The target is the S1 motif domain of small ribosomal subunit protein bS1 from Rickettsia typhi. The site is a largely hydrophobic patch of beta strands, edged by loops and a few charged side chains.

Target sequence: GEFVDGTIFGRVKGGFTVDLSGVVAFLPGSQVDVRPIKDPTSIMNIKQPFKILSMDKKLGNIVVSRR

Starting antibody Fv: VH: EVQLVESGGGLVQPGGSLRLSCAASGFTFSIRIMNWVRQAPGKGLEWVGEIRIKIKSYTTHYAESVKGRFTISRDDSKNSLYLQMNSLKTEDTAVYYCARKEYVFVRGRLRLGPFDPWGQGTTVTVSS VL: DIVMTQTPLSLSVTPGQPASISCKSSQSLLDRYGFTSLNWVLQKPGQSPQRLIYEVSNRFSGVPDRFSGSGSGTDFTLKISRVEAEDVGVYYCMQTRKGTTFGQGTKLEIK

Folding the sequences together gives this model.
Amino acid sequence: GEFVDGTIFGRVKGGFTVDLSGVVAFLPGSQVDVRPIKDPTSIMNIKQPFKILSMDKKLGNIVVSRR
Amino acid sequence: EVQLVESGGGLVQPGGSLRLSCAASGFTFSIRIMNWVRQAPGKGLEWVGEIRIKIKSYTTHYAESVKGRFTISRDDSKNSLYLQMNSLKTEDTAVYYCARKEYVFVRGRLRLGPFDPWGQGTTVTVSS
Amino acid sequence: DIVMTQTPLSLSVTPGQPASISCKSSQSLLDRYGFTSLNWVLQKPGQSPQRLIYEVSNRFSGVPDRFSGSGSGTDFTLKISRVEAEDVGVYYCMQTRKGTTFGQGTKLEIK
């Protein structure tokens, strides 16, 4: 549940991919903002803070929030 | 716009060497796994190899048919992928594509998927 | 190495009719986490390859719903419910479980 800097670098079905200094995390579409984002390119390729929601060491999956 | 552009193809004799380049634009190159795929004339697609990213120590993997003869490298500061081809054989004649490994979301997990995009390709002809 | 075998290698279809392409792998593509790394790729005439389907049955954005994938383990199928002129090209199955290997390709033509 801590904040880390990251950069959104791609889109997948259901959300976005985020680079956390070389480690890839998933940003669900519902976790982008408290309000819907009209233009997702406005938040891409920009270094910004994310909150870590979960980490799965077995599968290596990290889920973050931008909200 | 996301683009991959290959260059460096040409005619070379068996036993010779050639270096291919792939220029990337429109995305953050340094955090993406990159691949080379080739297609011999009138034939299907054949994976050549991959190179991983800095946090994975730029580890490379190759198809058995090219192992020991081909070397994949990258320069993240130049957004460029390279394929050094040595000891070339006539069966290496092909169009060579660079391709970016993509991510997909499957049943709650972010996974590596197939490739998108692919470049336009560059032609290598190995002939006497 | 995992060998991918496609049948048929060539298919000629009347517009509006269905098409079916089989792909068989020499080893199971199901990993220990329950994921099956089988993808489909299309190469239209004169073009570079493009993504079509991932994880057996999932269409990428922009892929028409007349394309469907199915299968498990070692046996997979791509179906086109109603072939259109824009569907011509060569279809490849592609495994990414252990390295990457492609099937031989199936050339789809309109007759």
């Amino acid at each position: 549940g801590e904040f880390v800097d990251g950069t959104i670098f791609g889109r997948v079905k259901g959300g976005f991919t985020v680079d956390l200094s070389g480690v890839v995390a998933f940003l669900p579409g519902s976790q982008v903002d408290v309000r819907p984002i009209k233009d997702p390119t406005s938040i891409m390729n920009i270094k910004q803070p994310f909150k870590i929601l979960s980490m799965d060491k077995k599968l290596g999956n990290i889920v973050v929030s931008r909200r | 716009e996301v683009q991959l552009v290959e260059s460096g193809g040409g005619l070379v004799q068996p036993g010779g060497s050639l270096r291919l380049s792939c220029a990337a634009s429109g995305f953050t190159f340094s955090i993406r796994i990159m691949n080379w795929v080739r297609q011999a004339p009138g034939k299907g697609l054949e994976w050549v190899g991959e190179i991983r990213i800095k946090i994975k120590s730029y580890t490379t993997h190759y198809a058995e048919s090219v192992k020991g003869r081909f070397t994949i490298s990258r320069d993240d500061s130049k957004n460029s992928l390279y394929l050094q081809m040595n000891s070339l054989k006539t069966e290496d004649t092909a169009v060579y594509y660079c391709a970016r490994k993509e991510y997909v979301f499957v049943r709650g997990r972010l996974r590596l998927g197939p490739f998108d995009p692919w470049g336009q390709g560059t032609t290598v002809t190995v002939s006497s | 190495d995992i060998v991918m075998t496609q049948t048929p290698l060539s298919l000629s279809v009347t517009p509006g009719q269905p098409a079916s392409i089989s792909c068989k792998s020499s080893q199971s593509l199901l990993d220990r986490y329950g994921f099956t790394s089988l993808n489909w790729v299309l190469q239209k005439p004169g073009q570079s390859p493009q993504r079509l389907i991932y994880e057996v049955s999932n269409r990428f954005s922009g892929v028409p719903d007349r394309f469907s994938g199915s299968g498990s383990g070692t046996d997979f199928t791509l179906k086109i419910s109603r072939v259109e002129a824009e569907d011509v090209g060569v279809y490849y199955c592609m495994q990414t479980r252990k390295g990457t290997t492609f099937g031989q390709g199936t050339k789809l033509e309109i007759k």

HC and LC mark the antibody's heavy and light chains, and residues without a prefix are the target's. Numbering runs sequentially along each chain. All structures and outcomes here are computed predictions, not measurements.

At the start, CDR-H1 sits against F9 and D19, while CDR-H2 meets G22. CDR-H3 spreads across the strands and reaches L59, which LC Y33 also touches.

The first variant pairs HC I53L with HC I55P, and its predicted binding outcome against the start is a loss. In CDR-H2, HC I53 grazes G22 and HC I55 rests against it, but neither replacement can be placed reliably. Proline may distort the loop, though the edits aren't tested separately.

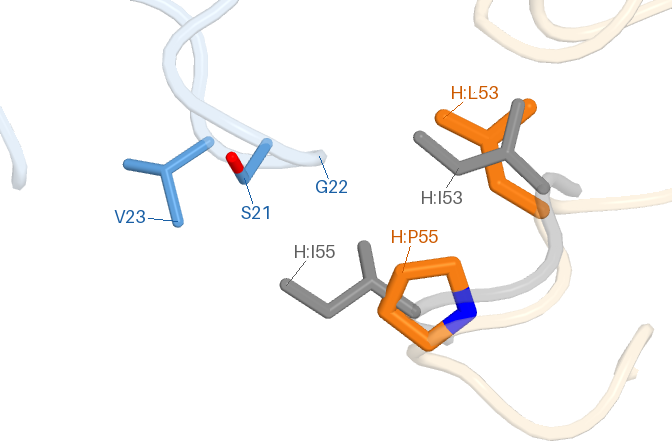
HC I53L and HC I55P near S21, G22 and V23, with old side chains gray, new ones orange and target residues blue. In every panel, a dashed line is a polar contact in that particular model; the text goes by what most predictions agree on, which may be fewer bonds.

It would seem that HC S30T with HC I31M leaves predicted affinity far higher. HC position 30 makes no steady contact either way. HC M31 keeps isoleucine's contacts with F9 and D19 and adds G22 and V24, suggesting that a longer, flexible side chain fits this patch. Elsewhere, HC T28 gains F9 and HC I55 gains V23, while HC F105 loses V12. This variant becomes the current lead.

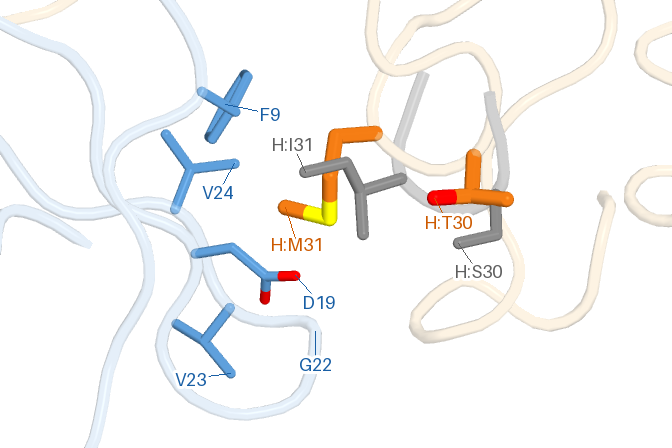
HC S30T and HC I31M with F9, D19, G22, V23 and V24.

When HC R32F and HC V104I are modeled, the complex is stabilized, and both edits carry forward. HC F32 lies against F9 as the arginine did, and an aromatic ring may be the better partner for it. HC I104 gives up valine's faint touch on V12, while HC F105 regains that residue. Either edit could be responsible.

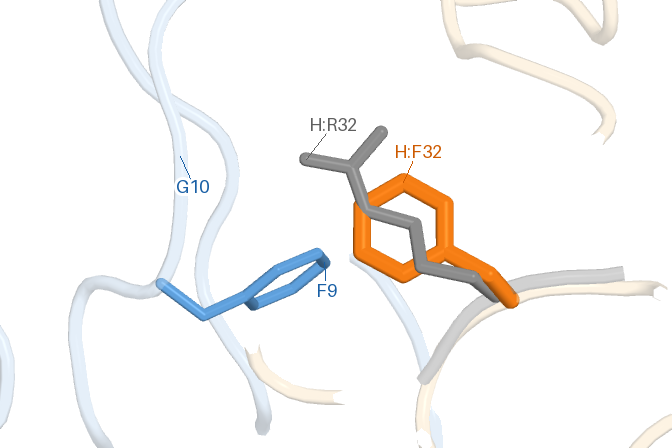
HC R32F beside F9 and G10.

HC I53T with HC I55L: no real change in predicted binding, so the current lead stays. Both positions lose touch with G22, although HC L55 still meets V23. These CDR-H2 contacts with G22 appear to matter little.

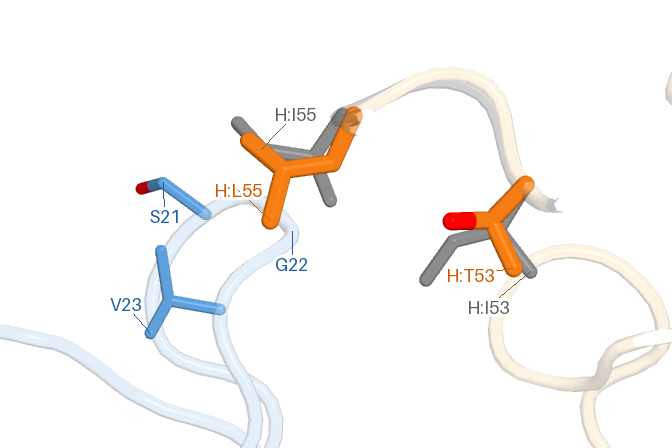
HC I53T and HC I55L near S21, G22 and V23.

Between the HC M31I variant and the current lead, the better predicted binder is the lead, by far. Methionine spans F9, D19 and G22 here, whereas the shorter, branched isoleucine has no dependable placement. This lone reversal points to methionine as the main source of the gain it shared with HC S30T.

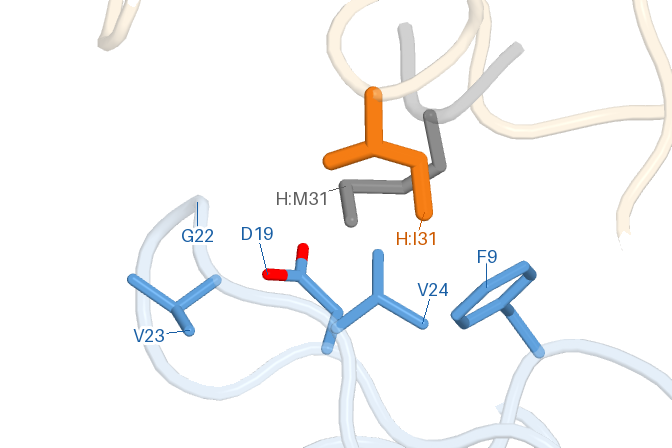
HC M31I with F9, D19, G22, V23 and V24.

Modeling HC Y103Q with HC R109T places the variant far below the current lead. HC Y103 covers F9, T17 and V24, while HC R109 forms a salt bridge with D56 and leans on L59 and N61. Where the replacements sit is uncertain. Losing a broad ring from a hydrophobic surface is a plausible cause, but this pair alone can't establish that.

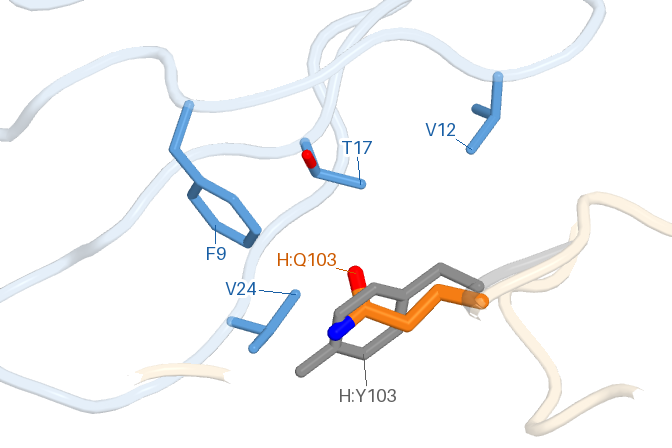
HC Y103Q, overlaid on the earlier design's pose, with F9, V12, T17 and V24.

For HC R109I with LC Y33L, the computed outcome is a wash, and neither edit is kept. HC I109 loses D56 and L59 but retains N61, and LC L33 meets L59 as tyrosine did. The salt bridge looks dispensable, which makes HC Y103Q the likelier cause of the previous drop.

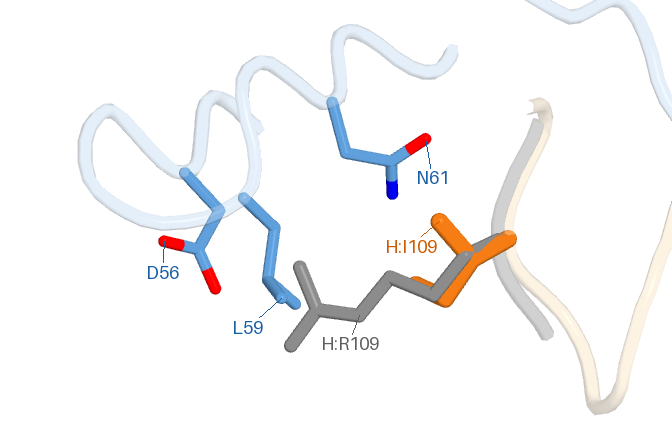
HC R109I beside D56, L59 and N61.

HC M31G with LC Y33F would seem to leave predicted affinity far lower. The original residues touch F9, D19 and G22 from the heavy chain and L59 from the light, and neither new one is placed with confidence. Glycine is the stronger suspect, since it removes a whole side chain while phenylalanine removes only a hydroxyl.

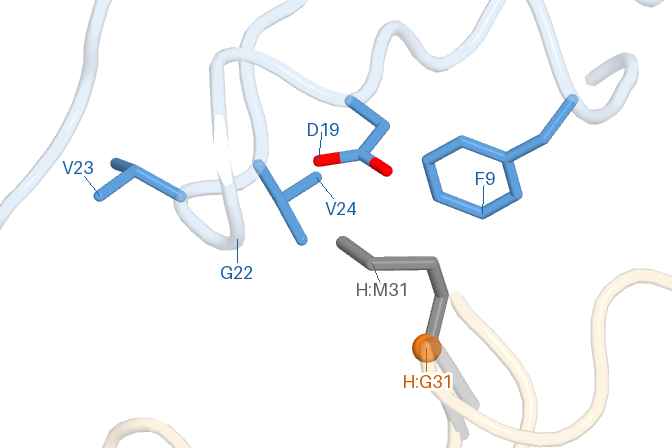
HC M31G, overlaid on the earlier design's pose, with F9, D19, G22, V23 and V24.

With HC I53L and HC L110P modeled, the complex is strongly destabilized, and both residues' positions become uncertain. HC I53 only brushes G22, but HC L110 nestles against V12, T17 and F26 and makes a backbone hydrogen bond to N61. Proline, with its short reach and constrained backbone, could disrupt both roles. Still, HC I53L appears in an earlier losing pair too, so it may contribute.

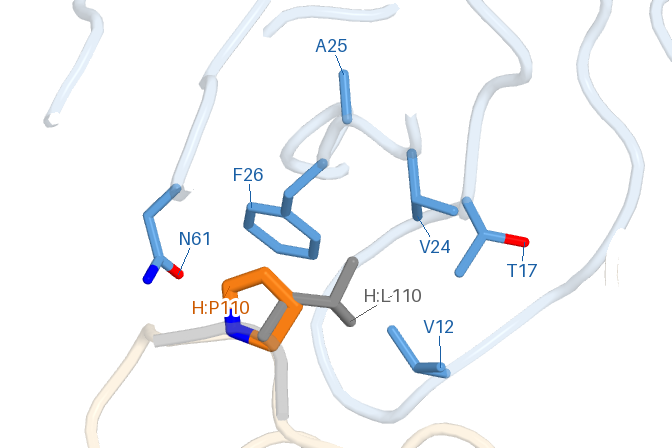
HC L110P, overlaid on the earlier design's pose, with V12, T17, V24, A25, F26 and N61.

The prediction for HC Y103I with HC F105L falls far short of the current lead. HC I103 still touches F9, T17 and V24, and HC L105 still touches V12 and F26. Elsewhere, HC L110 trades V12 for A25, and HC I55 loses V23. Those small shifts hardly explain so large a drop. Perhaps the smaller side chains cover the same residues less fully than rings do.

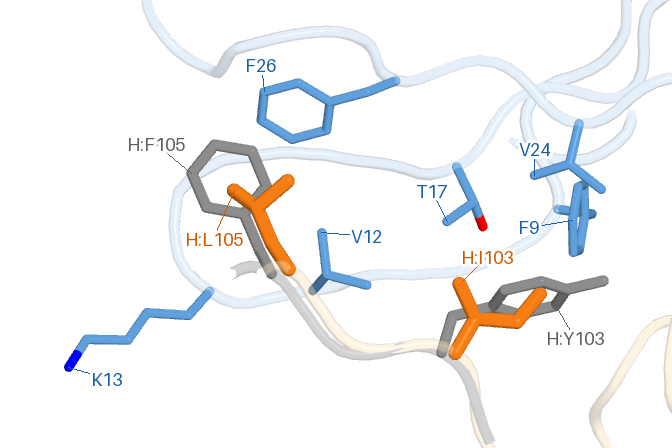
HC Y103I and HC F105L with F9, V12, K13, T17, V24 and F26.

Of the current lead and the HC F105Q variant, the better predicted binder is the variant, which takes over. Glutamine gives up V12, stays against F26 and adds a hydrogen bond to the backbone of K13. Where strand meets loop, that polar link seems worth more than the extra hydrophobic contact.

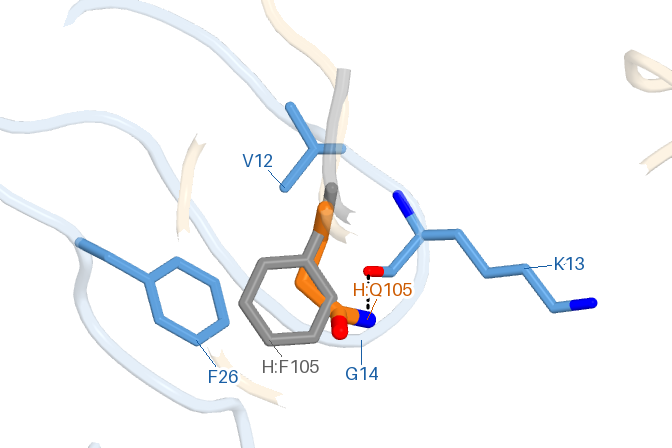
HC F105Q beside V12, K13, G14 and F26.

Modeling HC F32P places it below the current lead. Phenylalanine lies against F9, whereas proline makes no steady contact with the target. The cost probably reflects that lost packing, and possibly a change in the shape of CDR-H1.

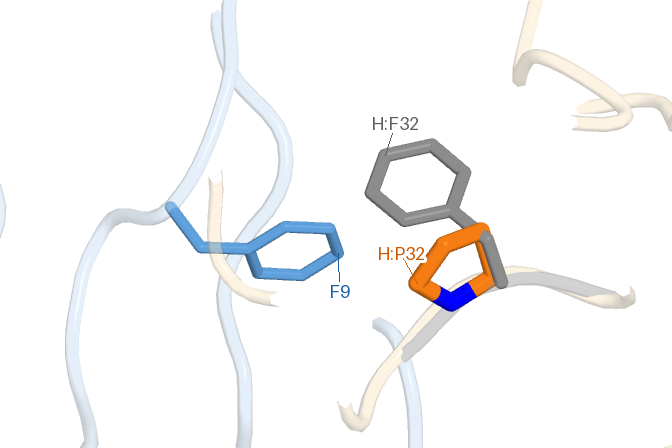
HC F32P beside F9.

The predicted outcome for HC I33L with LC Y33N is about even, so the current lead stands. HC position 33 has no steady contact before or after, and LC N33 keeps tyrosine's contact with L59. HC M31 slips off V24 at no evident cost. LC position 33 apparently doesn't need a ring.

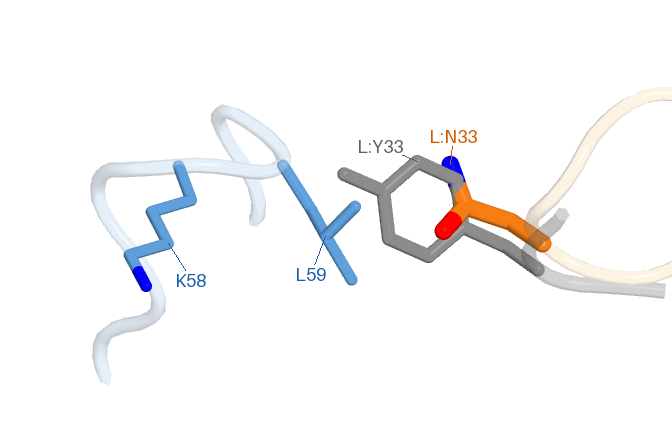
LC Y33N near K58 and L59.

It would seem that HC M31T with LC Y33I leaves modeled affinity lower. HC T31 holds F9 and D19 but misses G22 and V24, both of which methionine reaches. LC I33 still meets L59, and that position has tolerated other residues, so threonine's shorter reach is the likelier cause.

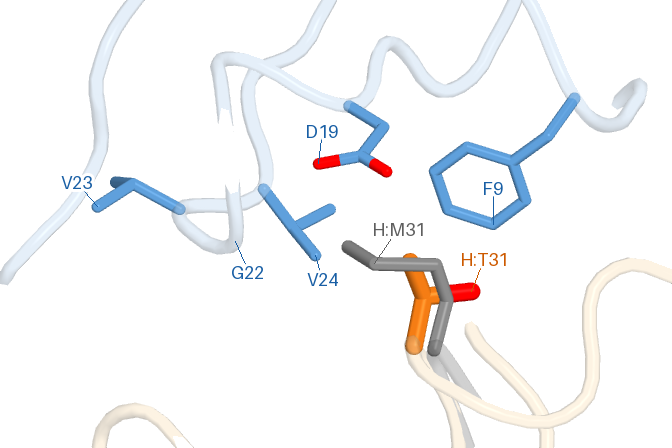
HC M31T with F9, D19, G22, V23 and V24.

When HC Q105D is modeled, the complex is greatly destabilized. Aspartate stays against F26, but the hydrogen bond to K13 disappears, and HC R109 loses N61. Phenylalanine also lacked that bond, so the size of the drop suggests a further penalty, perhaps from placing a negative charge against a hydrophobic surface.

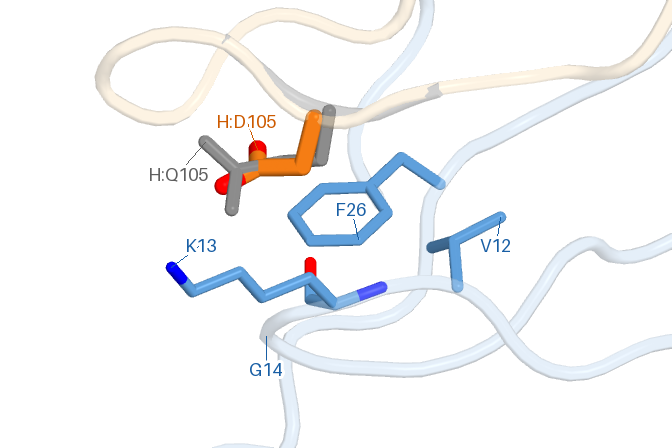
HC Q105D beside V12, K13, G14 and F26.

The best design overall carries HC S30T, HC I31M, HC R32F, HC V104I and HC F105Q, with the light chain unchanged. It is predicted to bind far better than the start, and its interface is modeled with confidence.

Final sequence: VH: EVQLVESGGGLVQPGGSLRLSCAASGFTFTMFIMNWVRQAPGKGLEWVGEIRIKIKSYTTHYAESVKGRFTISRDDSKNSLYLQMNSLKTEDTAVYYCARKEYIQVRGRLRLGPFDPWGQGTTVTVSS VL: DIVMTQTPLSLSVTPGQPASISCKSSQSLLDRYGFTSLNWVLQKPGQSPQRLIYEVSNRFSGVPDRFSGSGSGTDFTLKISRVEAEDVGVYYCMQTRKGTTFGQGTKLEIK

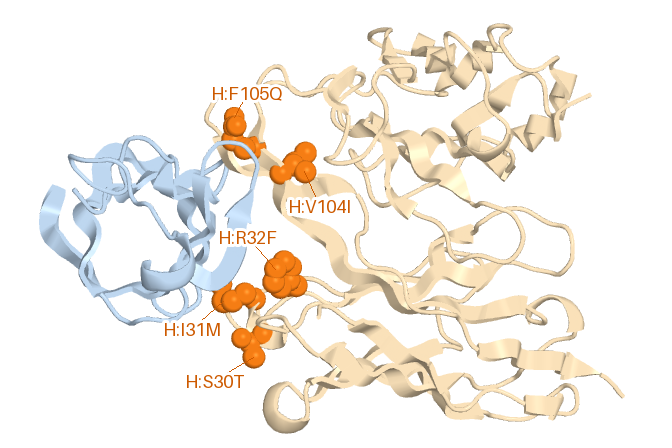
The whole final complex, with the target pale blue, the binder pale orange and side chains that differ from the start as orange spheres.

The predictions favor a binder that covers the target's hydrophobic strands with CDR-H1 and CDR-H3. Around F9, that means a long, flexible methionine at HC position 31, with phenylalanine the best-supported choice at HC position 32. The ring of HC Y103 and the aliphatic side chain of HC L110 look worth preserving, although that evidence comes from paired edits. At HC position 105, the preference is a neutral glutamine that can hydrogen-bond to the K13 backbone while touching F26.

There is more freedom at LC position 33 and HC position 109, and the final model does without the D56 salt bridge. The predictions argue against shorter side chains at HC position 31, aspartate at HC position 105 and proline in the contacting loops, where every variant that introduces one fares worse.